A phenylalanine on a loop of the target sits among a cluster of side chains from the starting nanobody, with a helix and the end of a strand making up much of the surrounding site. The target is a RelE/ParE family toxin from a type II toxin-antitoxin system of Geobacteraceae. However believable they look, the structures and binding effects here are all computed, not measured.

The target sequence: MSKEIVFLGDSREKLRDFPDETKICMGHALRTAQEGGKAFNAKPIKGIGGGATVIEICDNHDGNTYRVMYTVKIGSKLYVLHAFQKKSKKGIETPKPEIEIVKIRLKKAKELALEEQI

The starting nanobody: DVQLVESGGGLVHPGGSLRLSCAASGRTFSIYMMGWFRQAPGKDREFVAAIHWIVGRTYYADSVQGRFTISRDNDKNSVYLQMNSLKPEDTAVYYCAAELDPYAYLAGEDLIYWGRGTQVTVSS

That phenylalanine is the target's Phe40. Numbering runs sequentially along each chain and follows no antibody scheme. Each mutant is compared with the parent sequence, meaning the best design up to that point.

The first edit is Y105W, in the binder's CDR3 loop, where Tyr105 hydrogen-bonds to the target's Glu35. Predicted affinity decreases sharply. No reliable bound arrangement emerges, perhaps because the bulkier indole cannot offer Glu35 a donor where the hydroxyl does.

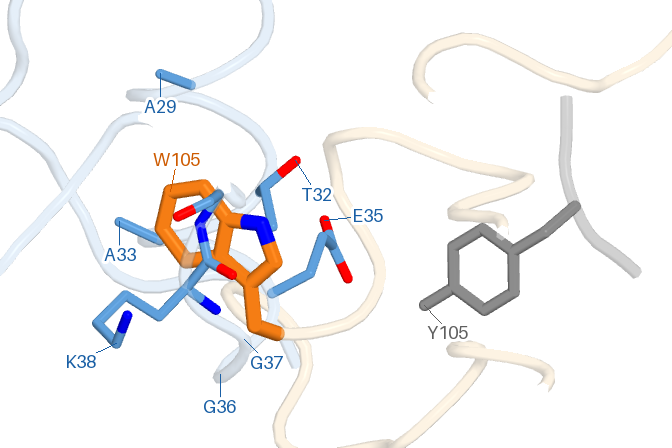
Y105W overlaid on the parent's pose near target Glu35, with the old side chain gray, the new one orange and target residues blue. Dashes in these pictures mark polar contacts in a single prediction; the discussion ignores those that don't recur across predictions.

M33W and V55R come together. Met33, in CDR1, rests against target Phe40, while Val55, in CDR2, lies on the target helix at Glu21, Ile24 and Cys25. The pair is predicted to weaken binding greatly and leaves the binder's placement uncertain. Either larger side chain could crowd a close fit.

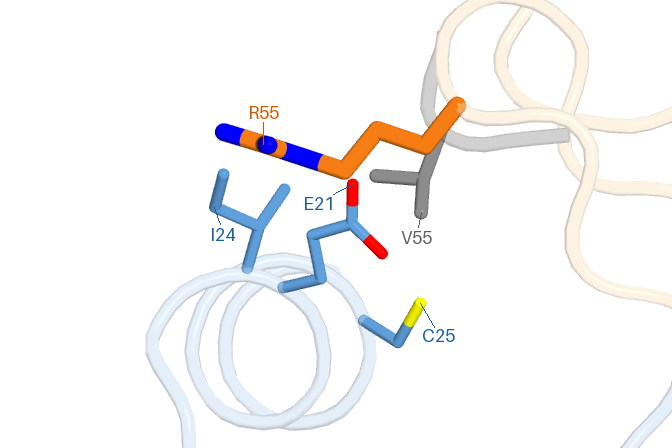
V55R overlaid on the parent's pose beside target Glu21, Ile24 and Cys25.

E99F replaces a CDR3 glutamate that touches target Ala39 and Phe40 and hydrogen-bonds to the latter's backbone. This mutant underperforms badly in silico, with no convincing complex. A phenyl ring cannot make that bond and may be too bulky beside the loop.

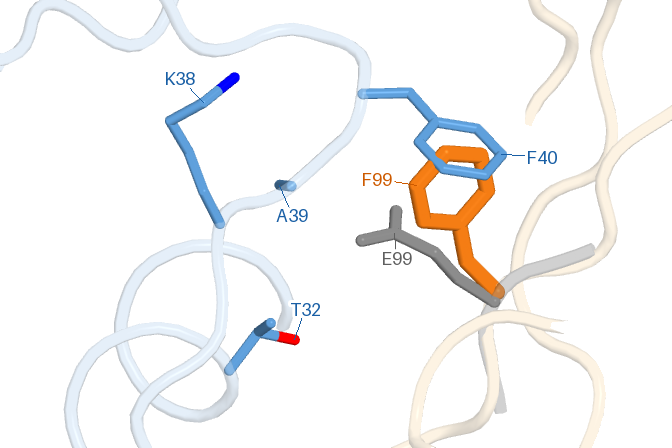
E99F overlaid on the parent's pose near target Lys38, Ala39 and Phe40.

P102D and Y103W alter CDR3 neighbors: the proline contacts target Arg31 and Thr32, and the tyrosine contacts target His28 and Arg31. Together they are expected to hurt considerably. The docking becomes unreliable, possibly because the loop needs proline's rigidity, though the tryptophan could also be responsible.

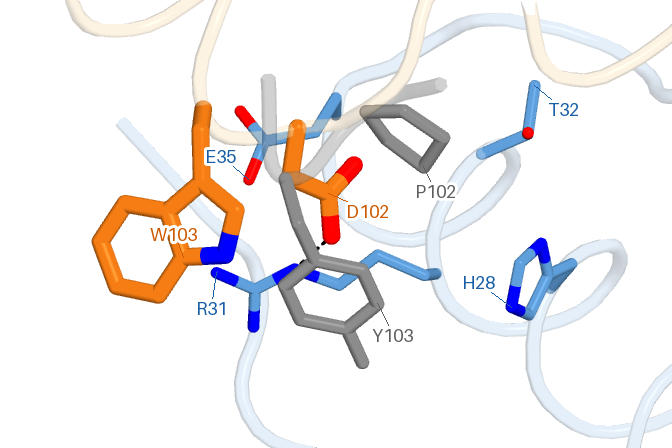
P102D and Y103W with target His28, Arg31, Thr32 and Glu35.

In CDR1, Y32I removes a tyrosine that leans on target His28 and hydrogen-bonds to target Thr32. Predicted affinity is essentially unchanged, and the parent sequence stays. Isoleucine still reaches His28, and the binder's Glu99 picks up a hydrogen bond to Thr32, which may offset the lost one.

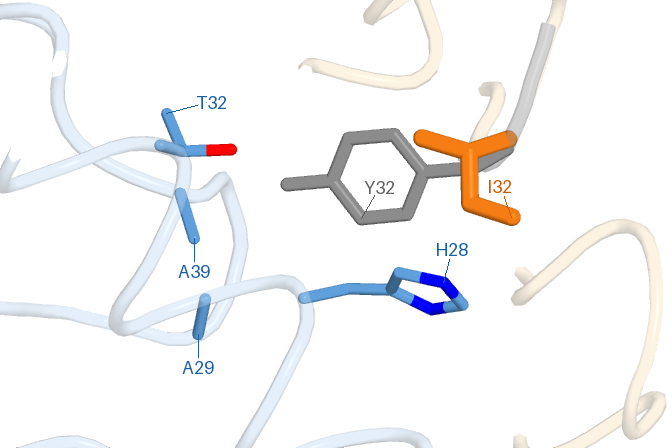
Y32I beside target His28 and Thr32.

Y32N changes the same tyrosine, this time alongside R57Y. Arg57, in CDR2, forms salt bridges with target Glu21 and Asp59 and hydrogen-bonds to the target's His61 and Asn60 backbone. Predicted affinity decreases steeply, and there is no trustworthy structure to inspect. Losing the arginine's network is a plausible cause, but its effect cannot be separated from that of Y32N.

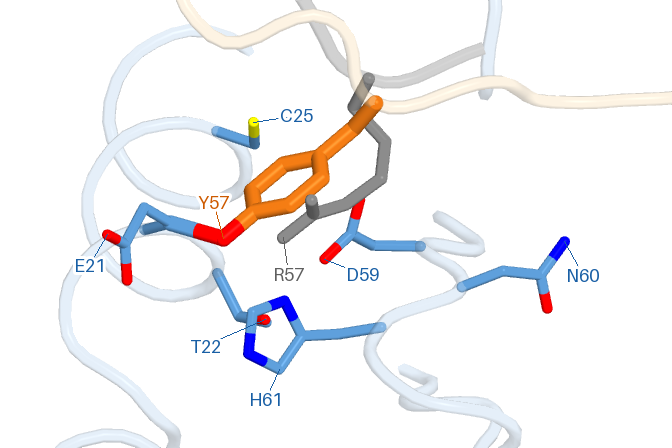
R57Y among target Glu21, Asp59, Asn60 and His61.

G35M adds a side chain to a CDR1 glycine that only grazes target Phe40. The edit is expected to hurt severely. The binder finds no clear placement, suggesting that methionine takes up room needed by the phenyl ring or the binder residues around it.

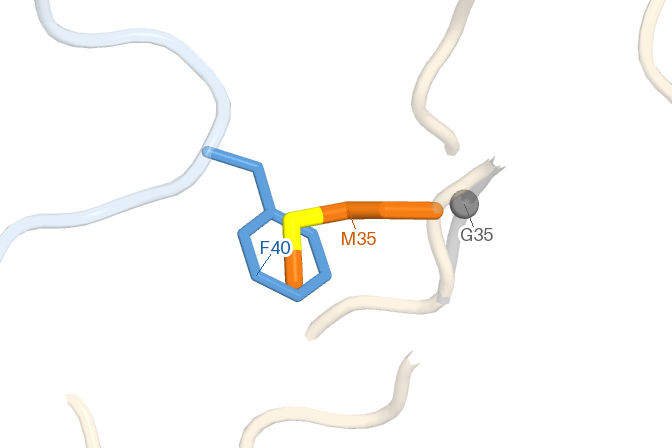
G35M overlaid on the parent's pose next to target Phe40.

A50P changes a CDR2 alanine that also meets target Phe40. It too underperforms by a wide margin in silico, without a dependable pose. Proline restricts the backbone and removes its amide hydrogen, so it may distort the surface that holds the ring.

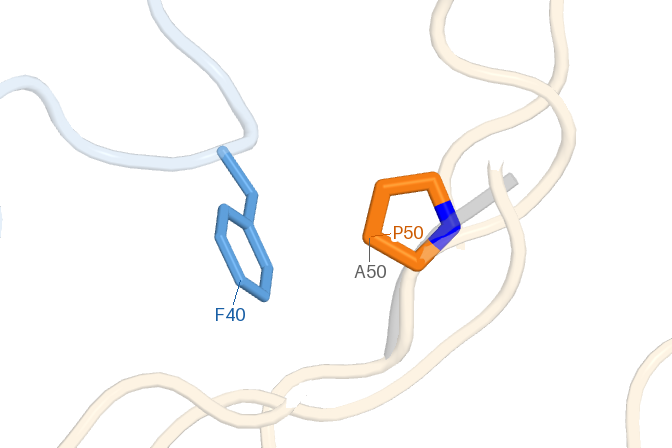
A50P next to target Phe40.

Y59F deletes the hydroxyl from the binder's Tyr59, a CDR2 residue that lies against target Asn41 and Asp59 and hydrogen-bonds to the aspartate. This is predicted to weaken binding. The ring keeps both neighbors, but the hydrogen bond disappears and binder Val55 loses touch with target Cys25. The hydroxyl therefore seems to do real work.

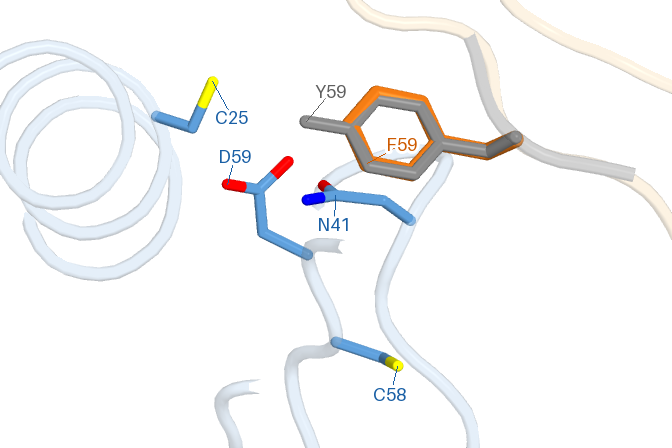
Y59F with target Cys25, Asn41 and Asp59.

Y105R and D110P pair up in CDR3, replacing the tyrosine bonded to target Glu35 and an aspartate with no lasting target contact. Predicted affinity increases, and both edits enter the parent sequence. Arg105 makes a salt bridge with Glu35, Pro110 has no consistent partner on the target, and binder Tyr103 lets go of target His28. The charge pairing is an appealing explanation, although proline might contribute by stiffening the loop.

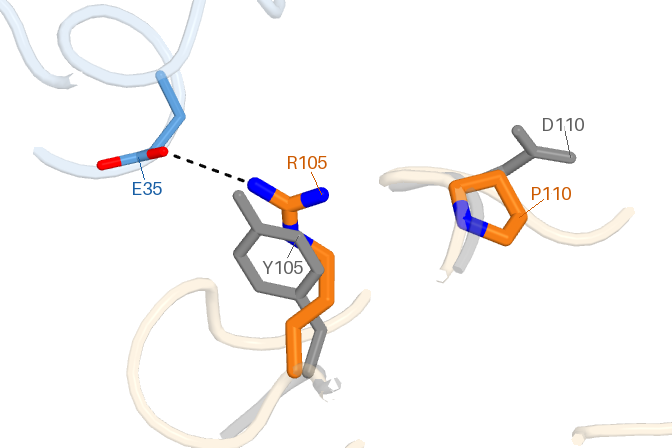
Y105R and D110P with target Glu35.

P102T changes the binder proline that, in this new parent sequence, sits against target Arg31. Predicted affinity decreases dramatically, and the complex is no longer well defined. With only one edit involved, there is better reason to think that this proline shapes CDR3 to fit the helix.

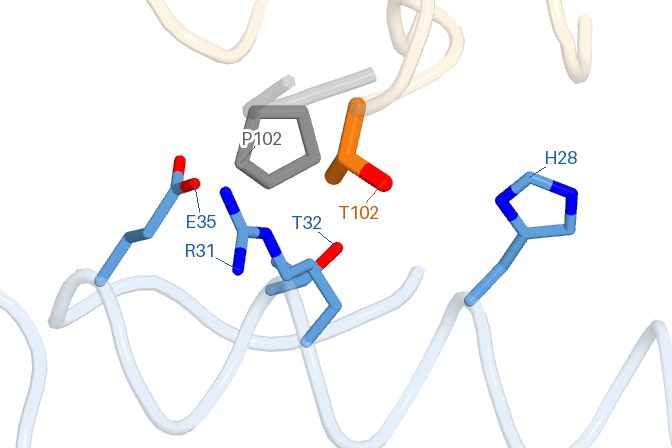
P102T near target His28, Arg31, Thr32 and Glu35.

R57S and R105D replace two binder arginines, the first bridging to target Glu21 and Asp59, the second to target Glu35. The mutant underperforms in silico. Ser57 manages only a hydrogen bond to Asp59 and Asp105 makes no stable contact, although binder Tyr103 gains contacts with target Gly27 and His28. Poorer charge matching at either or both acidic spots is the likely cost.

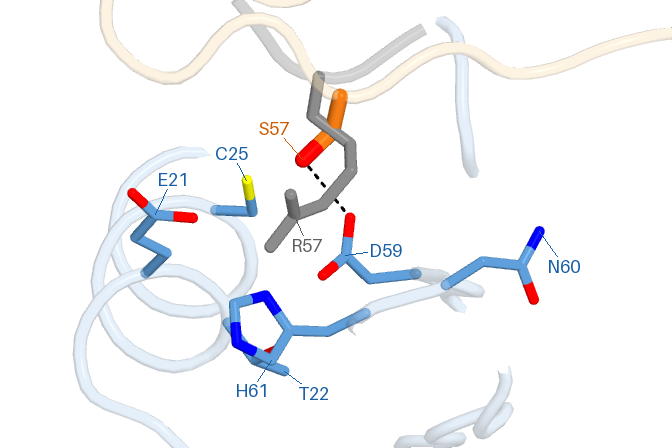
R57S among target Glu21, Asp59, Asn60 and His61.

Y59P returns to the CDR2 tyrosine that touches target Asn41 and bonds to target Asp59. It is predicted to weaken binding drastically. Proline retains only the Asn41 contact, and binder Arg57 stops packing against target Asn60. Losing the ring and hydroxyl while constraining the backbone probably unsettles this whole patch.

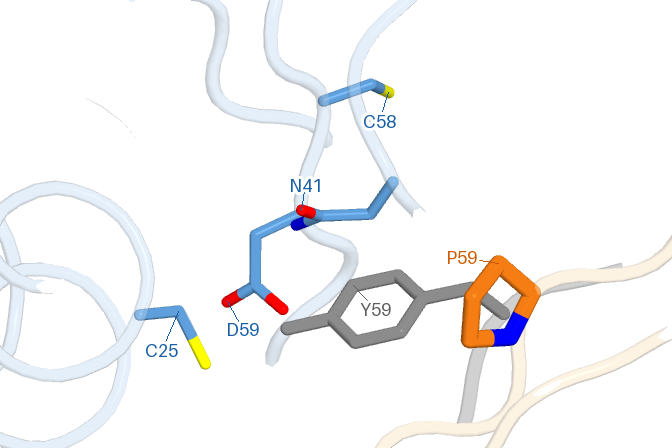
Y59P with target Asn41, Cys58 and Asp59.

Y103T shortens the CDR3 tyrosine that now rests on target Arg31 alone. This mutant outperforms the parent sequence in silico and takes its place. Threonine merely brushes Arg31, so the contacts do not explain the gain.

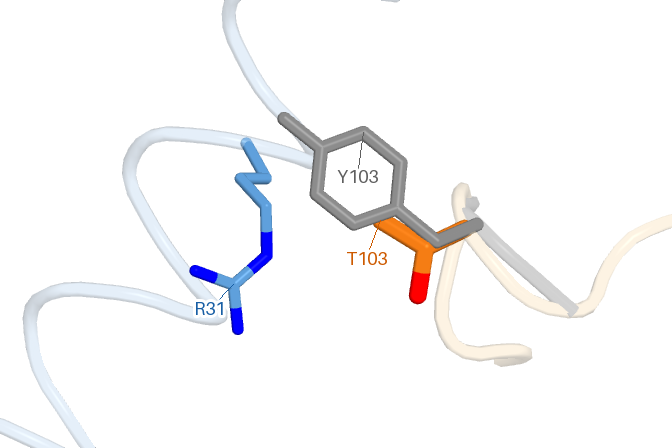
Y103T beside target Arg31.

Y59F comes up again on the updated parent sequence, where the binder's tyrosine still contacts target Asn41 and Asp59. Once more, predicted affinity decreases. This time phenylalanine touches only Asn41. The same outcome in two backgrounds supports a role for the hydrogen bond to Asp59.

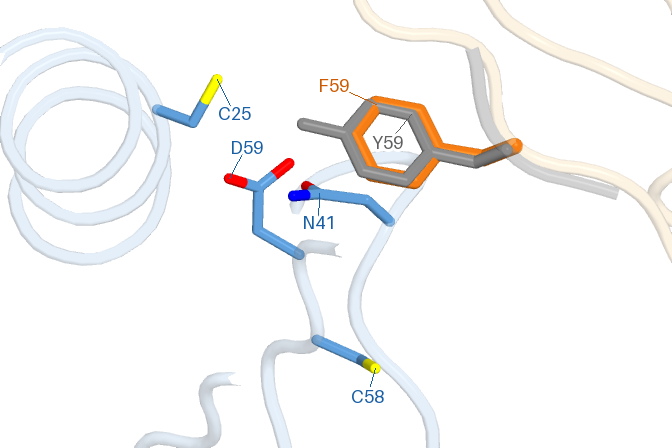
Y59F near target Asn41 and Asp59.

E99Q turns an acid into an amide at the CDR3 position that touches target Ala39 and Phe40 and bonds to the Phe40 backbone. The edit is predicted to strengthen binding and is carried forward. Gln99 keeps those contacts and adds a hydrogen bond to the backbone of target Lys38, while binder Asp101 gains contact with target His28. Glutamine has nearly glutamate's shape but can donate as well as accept hydrogen bonds, which probably suits this stretch of backbone.

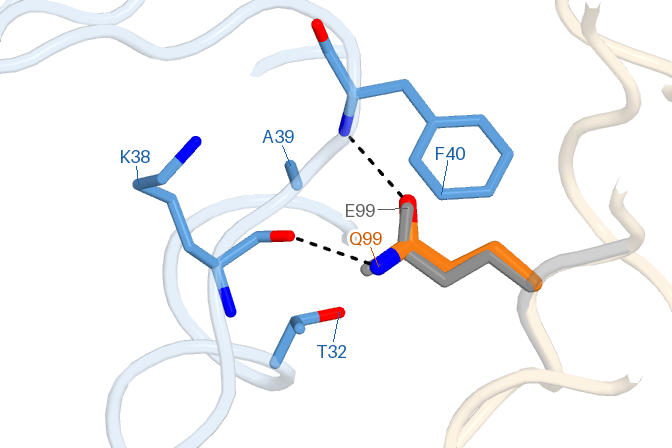
E99Q with target Lys38, Ala39 and Phe40.

T103R and A104R put arginines into CDR3, where the threonine skims target Arg31 and the alanine has no persistent contact. The computed outcome is about level, so the parent sequence stands. Arg103 lies against Arg31, bringing like charges close, and Arg104 finds no regular partner. Added packing and repulsion may cancel.

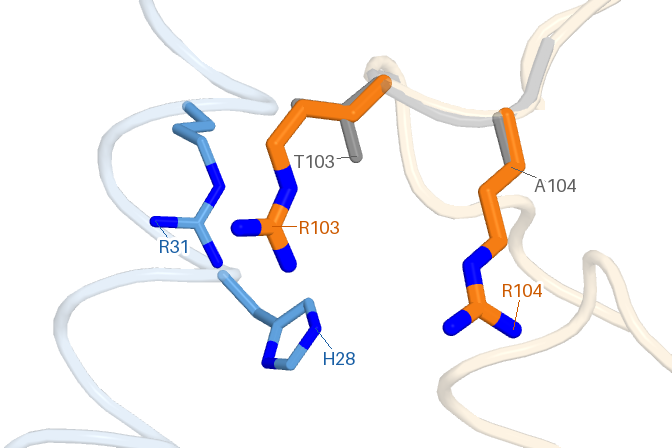
T103R and A104R near target His28 and Arg31.

The best design overall carries E99Q, Y103T, Y105R and D110P. It far outperforms the starting nanobody in silico, and its interface is predicted with confidence.

Its sequence: DVQLVESGGGLVHPGGSLRLSCAASGRTFSIYMMGWFRQAPGKDREFVAAIHWIVGRTYYADSVQGRFTISRDNDKNSVYLQMNSLKPEDTAVYYCAAQLDPTARLAGEPLIYWGRGTQVTVSS

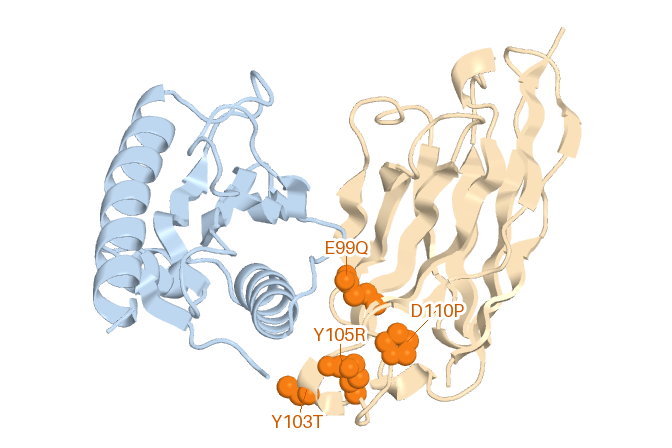
The final complex, with the target pale blue, the binder pale orange and the side chains that differ from the start as orange spheres.

The predictions favor a binder that cradles target Phe40 in a hydrophobic pocket, built here from Met33, Phe37, Phe47, Ala50, Ala97 and Ile112, with Gly35 apparently leaving room. Beside it, binder position 99 does best with glutamine, which bonds to the target loop's backbone. The target's acids call for positive charges and hydrogen-bond donors: binder Arg57 for Glu21 and Asp59, the hydroxyl of binder Tyr59 for Asp59, and binder Arg105 for Glu35, though that last gain is seen only together with Pro110.

Along the target helix, the favored design keeps His52, Val55 and Pro102. Binder positions 32 and 103 are more forgiving: the first tolerates isoleucine, and the second prefers threonine to tyrosine. The predictions argue against extra bulk around the Phe40 pocket, tryptophan at binder position 105, proline at 50 or 59, replacing Pro102, and stripping the target's acidic residues of their partners.